User: The target is the head-tail adaptor protein from Weissella, possibly just one domain of it.

Target sequence: MRYNQRAKIVTRTYDVVDPDNDYEESISDWLPARITGVSIAMSMQIFGKANSTASAVHFKGNIYGIEGVIVDGIKRKPQAIFRARKNTIVIVSEA

Starting nanobody, numbered sequentially along its chain: QVQLVESGGGLVQAGGSLRLSCAASGNIDFFLVAGWYRQTPGSQRELVATINFNDNSDAGNTNYVDSVKGRFTISGDNAKNTVYLQMSSLKPEDTAVYYCNLFIYGEDDDDLGNYWGQGTQVTVSS

In silico complex, binder last:
């Protein structure tokens, strides 16, 4: 499958010594990504309504602590995160 | 290749209960979202219940059309590749063909697939 697009991931990690008061937000380098549309049927099942601005961003590997995905220079909040065996799929939308 | 088989339909008296199952087989890595729909002759399929298998803890994972809230429960077992619809307090207006719909991530092609079952008849007599 082609992973010829690029996205960045914003992650959050906690300080092991004092996790309640400390976390760090970091932005990855460019990662290979595959960006696909989200059908109306899938939008209804995820959001409870049609959402024509939704996209699925596929990354290779399992990625934890995702707080955002940067696509086209815009940080998007994950609406859903699915972890398959070898891939991570993040559903995002514009508004 | 993924195949869906619905089961658990049948004839039941009003006030009764049924449990529908939708078993998926084939090249399945992970269920993303699932839904149960129903259809009567001459009408379009209508959404009944949805479940998403989202690993994000911030969102609710089930949704129901108002006419079945409190009576129907959708659930899933990713280990068994099966989605269920528990139906209770059945009414004659629940009579329909029930279809499951699954969005599945396939291991062989690293992609999302959308699959429909063939349907199972539920008939509720008064």
């Amino acid at each position: 499958m082609r992973y010829n697009q690029r996205a960045k991931i914003v992650t959050r990690t906690y300080d092991v010594v004092d996790p309640d008061n400390d976390y760090e937000e970091s932005i990855s380098d460019w990662l290979p990504a595959r960006i696909t549309g989200v059908s109306i049927a899938m939008s209804m099942q995820i959001f409870g309504k049609a959402n024509s601005t939704a996209s699925a961003v596929h990354f290779k590997g399992n990625i934890y602590g995702i707080e955002g995905v940067i696509v086209d220079g815009i940080k998007r909040k994950p609406q859903a995160i699915f972890r398959a065996r070898k891939n991570t799929i993040v559903i995002v939308s514009e508004a | 290749q993924v195949q869906l088989v619905e089961s658990g339909g049948g004839l039941v008296q009003a006030g009764g209960s049924l449990r529908l199952s939708c078993a998926a087989s084939g090249n399945i890595d992970f269920f993303l979202v699932a839904g149960w729909y129903r259809q009567t002759p001459g009408s379009q399929r209508e959404l009944v219940a949805t479940i998403n298998f989202n690993d994000n803890s911030d969102a609710g994972n089930t949704n129901y059309v108002d006419s079945v809230k409190g009576r129907f429960t959708i659930s899933g077992d990713n280990a068994k590749n099966t989605v269920y619809l528990q139906m209770s307090s059945l009414k004659p207006e629940d009579t329909a063909v029930y279809y499951c719909n699954l969005f599945i991530y396939g291991e062989d092609d690293d992609d999302l697939g959308n699959y429909w079952g063939q349907g199972t008849q539920v008939t509720v007599s008064s």

Model: All structures and outcomes here are computed rather than measured, with each change's effect inferred from how a prediction model rates the interface.

User: What happens when the binder takes T to N at position 50, D to E at 58, F to L at 103 and L to Q at 112?

Model: Predicted affinity holds about level, so the start remains the working design. In CDR3, F103 packs against target A41, M42 and Q45, whereas the smaller leucine only grazes Q45. Position 112 keeps target M42, 50 loses target Q45, and 58 makes no steady contact either way. The pose shifts, and new contacts with target P78, I81 and I89 may offset the losses.

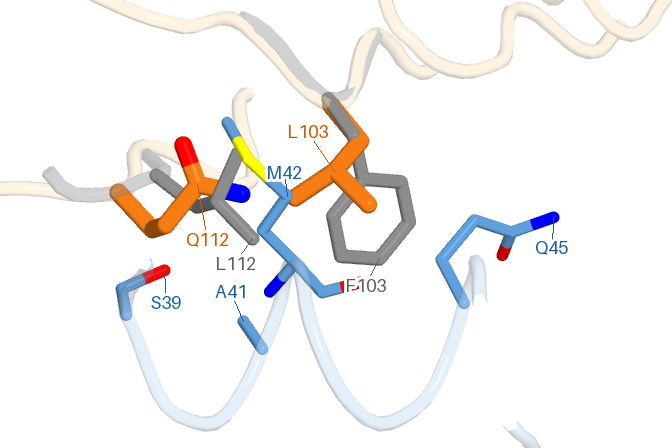
F to L at 103 and L to Q at 112 near target A41, M42 and Q45, with the old binder overlaid on the new pose, old side chains gray, new ones orange and target residues blue. Each close-up shows one of several predicted models, with close polar atoms joined by dashes; the discussion ignores those that don't recur across predictions.

User: And D to K at position 29 with D to G at 55?

Model: Predicted affinity falls sharply, and no reliable pose emerges. In the working design, D29 in CDR1 lies against target R85, and D55 in CDR2 forms a salt bridge with target R83. Removing both negative charges and adding a positive one plausibly suits these arginines poorly.

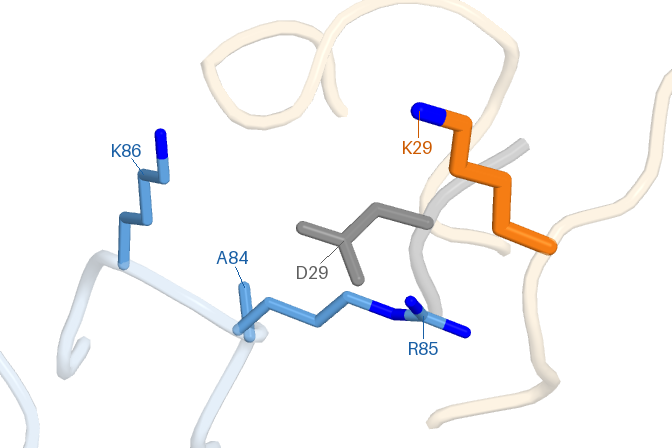
D to K at 29 beside target A84, R85 and K86.

User: What about F to I at position 30 and L to G at 32?

Model: Predicted affinity falls, with the binder's placement uncertain. Both original CDR1 residues rest on target F82, with F30 also reaching A84 and L32 reaching M42. Glycine has no side chain to cover that hydrophobic patch, which may be the cost.

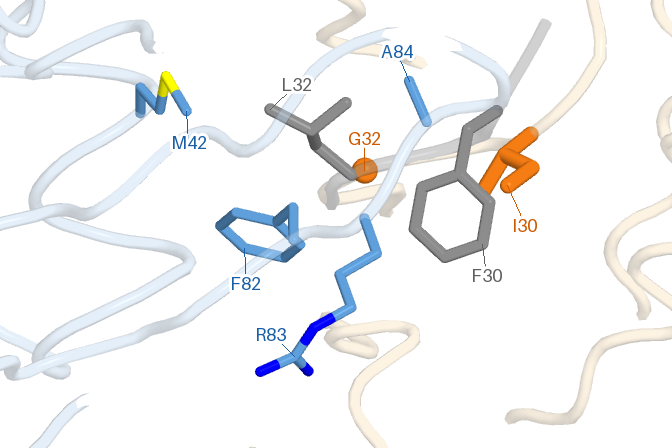
F to I at 30 and L to G at 32, overlaid on the earlier pose, near target M42, F82 and A84.

User: How does L to F at position 32 fare with D to P at 55?

Model: There is a large fall in predicted affinity, and the model cannot settle on a pose. Binder D55 makes a backbone-to-backbone hydrogen bond with target I81. Proline restricts the backbone and lacks an amide hydrogen, so it could disrupt that pairing. The phenylalanine's own effect cannot be separated out.

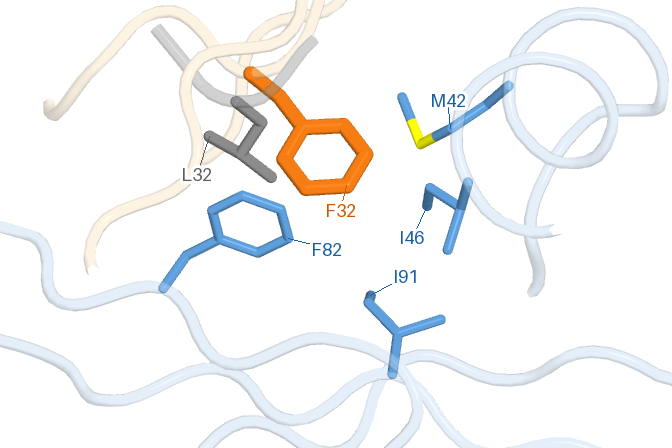
L to F at 32 near target M42, I46 and F82.

User: Suppose the changes are F to Q at position 30, G to K at 35 and N to V at 56?

Model: Predicted affinity falls, and the pose is unresolved. Binder F30 packs on target F82 and A84, while G35 and N56 only brush the target. A long lysine might crowd target Q45, though any of the three could be responsible.

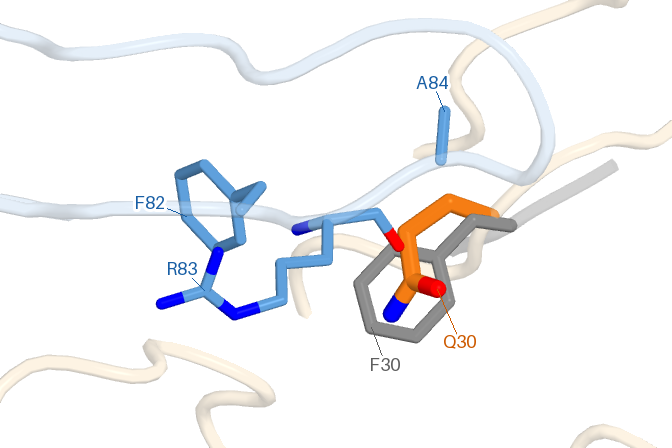
F to Q at 30 near target F82, R83 and A84.

User: What do F to A at position 30 and Y to L at 105 do?

Model: They lower predicted affinity. Alanine keeps target A84 but loses F82. In CDR3, Y105 spans target A84, N87 and I89, while leucine holds only I89. Thinner packing over this strand and loop is the likely cause.

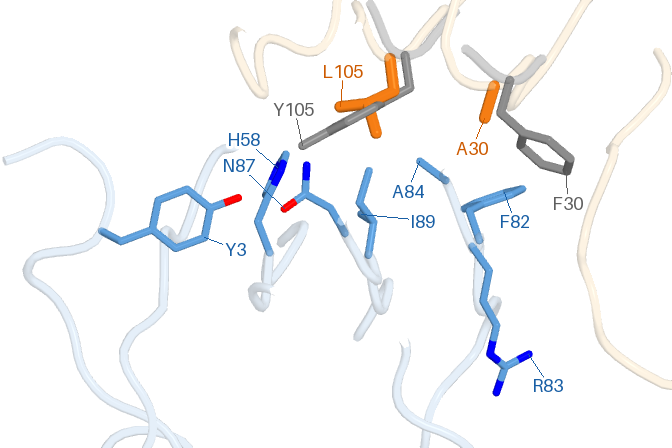
Y to L at 105 and F to A at 30 near target F82, A84, N87 and I89.

User: How about L to V at position 32, A to H at 34, G to Q at 35 and D to L at 55?

Model: Predicted affinity falls steeply, leaving no dependable pose. Binder A34 and G35 are tiny residues skimming target Q45, so larger ones may not fit. Valine also shortens the side chain facing target M42 and F82, and leucine cannot form a salt bridge with target R83.

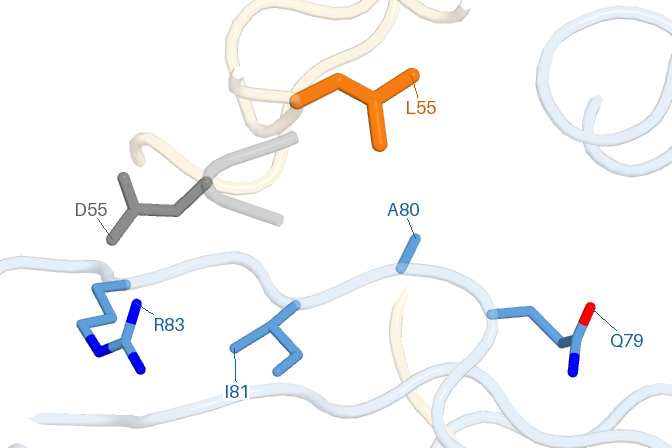
D to L at 55, overlaid on the earlier pose, near target I81 and R83.

User: And N to L at position 54, F to S at 103, Y to H at 105 and L to Q at 112?

Model: The fall in predicted affinity is large, and the model finds no convincing arrangement. Binder N54 hydrogen-bonds to the backbone of target I81, which a leucine side chain cannot do. The other changes make CDR3 more polar where it covers target M42 and I89, probably weakening the packing.

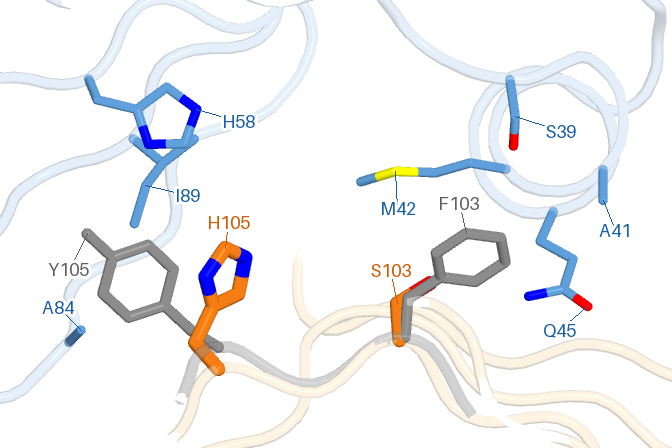
Y to H at 105 and F to S at 103, overlaid on the earlier pose, near target M42, Q45 and I89.

User: What comes of F to W at position 30 with N to V at 56?

Model: Predicted affinity rises, and this becomes the working design. Position 30 moves from target F82 and A84 to A84 and R85, while V56 packs on target I81, which asparagine only brushed. Binder D29 adds a backbone hydrogen bond to target R85, though E107 loses its salt bridge there. Valine's hydrophobic contact may help, but it also appeared in a losing variant, so neither change earns sole credit.

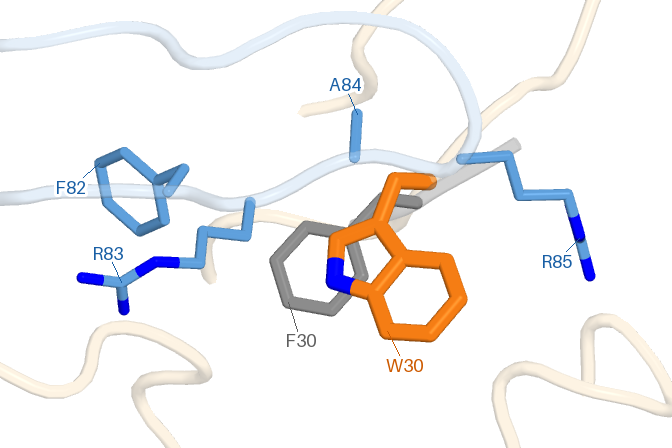
F to W at 30 near target F82, A84 and R85.

User: What about A to G at position 34 and D to V at 55?

Model: Predicted affinity is essentially unchanged, and neither change is kept. V55 gives up the salt bridge to target R83 but packs on I81 and R83 and preserves the backbone bond to I81. G34 grazes target Q45, which gains a hydrogen bond from binder N101. The charge at 55 appears dispensable here.

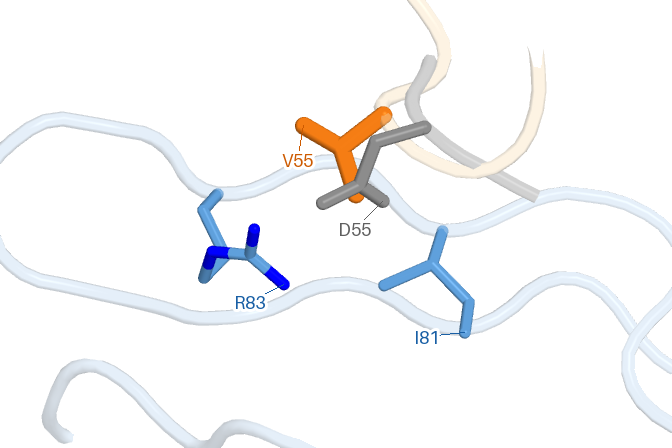
D to V at 55 beside target I81 and R83.

User: Suppose it is D to R at position 55, V to E at 56, Y to L at 105 and D to N at 111?

Model: Predicted affinity falls a long way, with no trustworthy pose. Arginine would face target R83, a like charge, and glutamate replaces the hydrophobic contact with target I81. Leucine cannot make Y105's hydrogen bond to target N87. Binder D111 only skims target R34 in the working design, so its role is unclear.

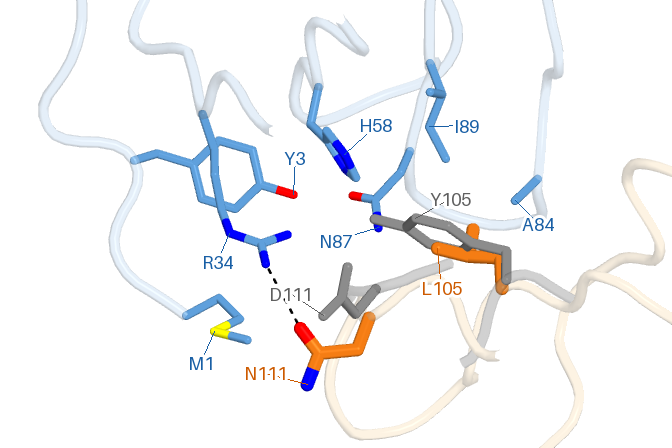
Y to L at 105 and D to N at 111 near target R34, N87 and I89.

User: And D to E at position 29, W to L at 30, D to V at 55 and Y to L at 105?

Model: Predicted affinity falls heavily, and the binder has no well-defined placement. Since V55 was tolerated earlier, suspicion rests more on the others. Binder D29, W30 and Y105 together hold the target's A84 to N87 loop, and altering all three may loosen that grip.

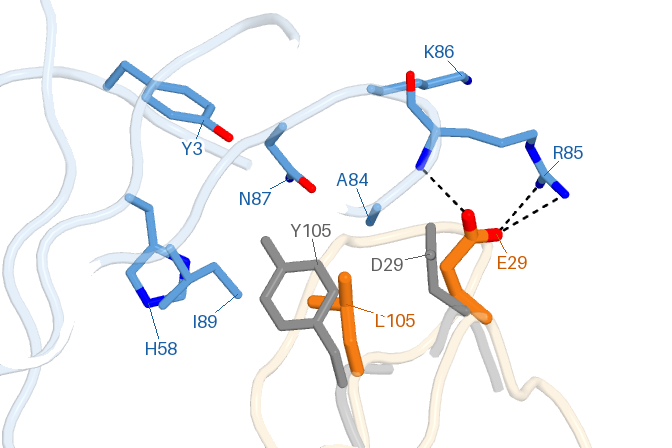
Y to L at 105 and D to E at 29 near target A84, R85 and N87.

User: What follows from W to S at position 30, V to S at 33 and D to V at 55?

Model: Predicted affinity rises, making this the working design. S33 hydrogen-bonds to target Q45, where valine only packed, and V55 trades its contacts with target I81 and R83 for packing on F82. Binder N52 gains a hydrogen bond to the backbone of target I46. S30 merely grazes target A84, so a large ring there seems unnecessary. Better polar pairing along the target helix may explain the gain.

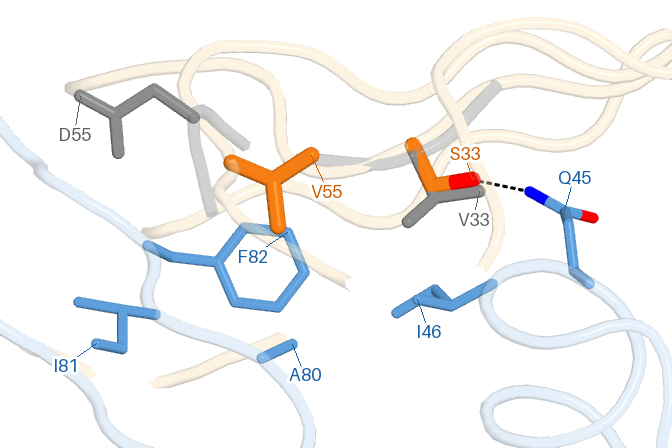
D to V at 55 and V to S at 33 near target Q45, I46 and F82, with the old binder overlaid on the new pose.

User: How do F to I at position 31, L to F at 32, A to G at 34 and S to Y at 57 fare?

Model: They raise predicted affinity, and all four enter the working design. Binder L32 packed only on target F82, whereas F32 covers F82, R83, A84 and I89. G34 makes a backbone hydrogen bond to target Q45, perhaps because losing the methyl group allows a closer approach. Neither I31 nor Y57 makes steady contact, so 32 and 34 are the likelier contributors. The earlier loss with F32 may therefore reflect the accompanying proline.

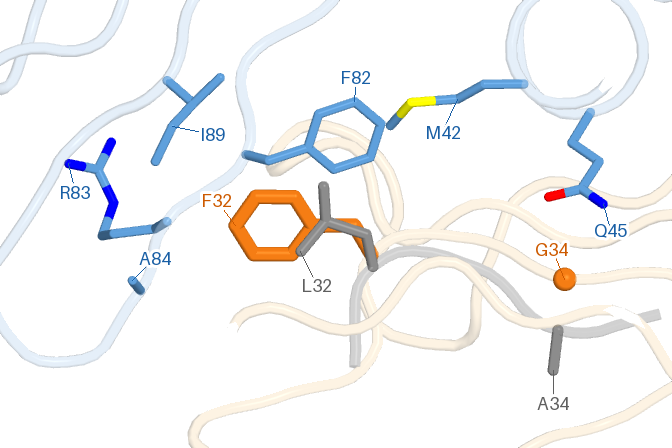
L to F at 32 and A to G at 34 near target Q45, F82, A84 and I89.

User: What about D to P at position 58, Y to L at 105 and L to I at 112?

Model: Predicted affinity falls. Y105 packs on target A84 and I89 and hydrogen-bonds to N87, but leucine only brushes them. I112 keeps target M42, and P58 gains target A80. New CDR2 backbone bonds to target I81 and R83 apparently fail to offset the weaker contact at 105 and the loss of G34's bond to target Q45.

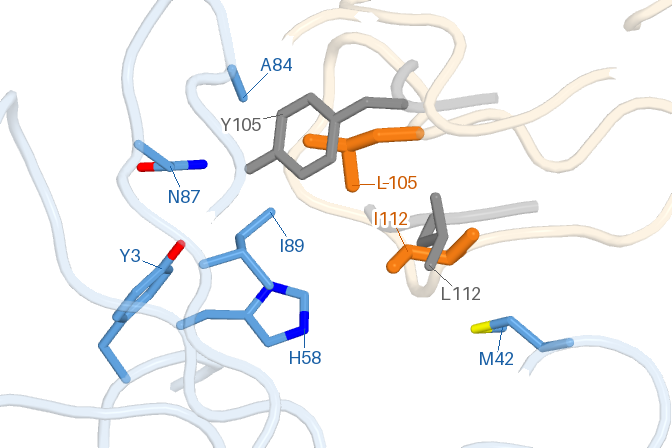
Y to L at 105 and L to I at 112 near target M42, N87 and I89.

User: And D to T at position 29, F to V at 32, N to K at 101 and Y to V at 105?

Model: Predicted affinity falls drastically, and the pose cannot be pinned down. Two short valines replace the rings covering target A84 and I89. Threonine cannot keep D29's salt bridge to target R85, and lysine may be too long for N101's hydrogen bond to target Q45. Any of these could matter.

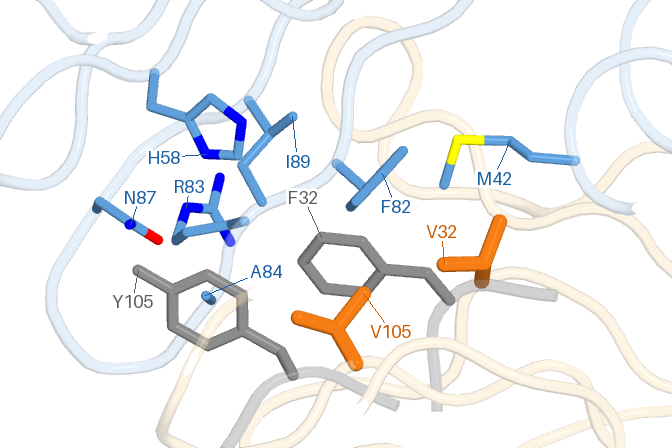
F to V at 32 and Y to V at 105 near target F82, A84 and I89.

User: What happens with F to I at position 32, I to V at 51 and F to Y at 103?

Model: Predicted affinity falls, so the working design stands. I32 retains only target F82. Y103 gains a hydrogen bond to the backbone of target M42 but loses A41, and position 51 hardly participates. Binder G34 and N52 also lose their bonds to target Q45. The reduced coverage at 32 is a plausible cause, though it is not isolated.

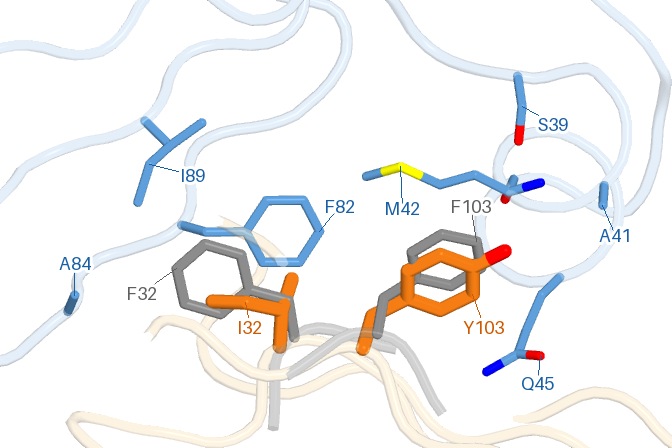
F to Y at 103 and F to I at 32 near target M42, Q45, F82 and I89.

User: Which design is best overall?

Model: The one that gained I31, F32, G34 and Y57, on top of S30, S33, V55 and V56. Its modelled interface is confident, and its predicted affinity is far above the start's.

Its sequence: QVQLVESGGGLVQAGGSLRLSCAASGNIDSIFSGGWYRQTPGSQRELVATINFNVVYDAGNTNYVDSVKGRFTISGDNAKNTVYLQMSSLKPEDTAVYYCNLFIYGEDDDDLGNYWGQGTQVTVSS

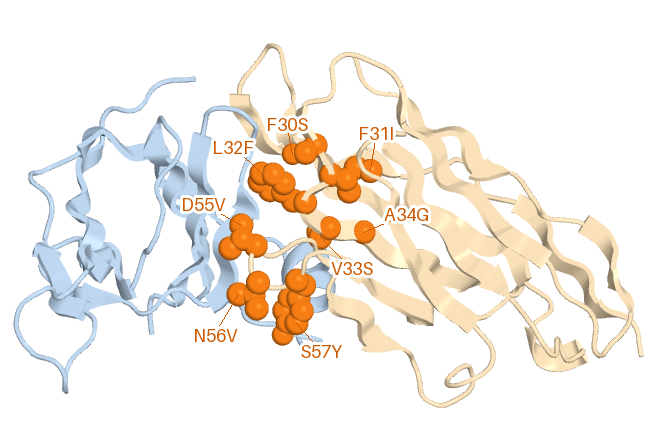
The final complex, with the target pale blue, the binder pale orange and side chains that differ from the start as orange spheres.

User: What does this target want from a binder?

Model: The predictions favor aromatic cover for its hydrophobic surfaces: binder F32 over target F82, A84 and I89, Y105 over A84 and I89 with a hydrogen bond to N87, and F103 with L112 against M42. Around target Q45, they favor small or polar partners, with binder S33, G34, Y37, N52 and N101 supplying hydrogen bonds.

Along target I81, they favor a hydrogen bond from binder N54 and backbone pairing at 55, where valine serves without a charge. Acidic binder residues suit the target's arginines, with D29 and E107 at R85 and D111 at R34.

Because changes always came in groups, the cautions are inferences. The predictions disfavor shrinking 32 or replacing Y105, bulk at 34 or 35, positive charge at 29 or 55, and glycine or proline at 55.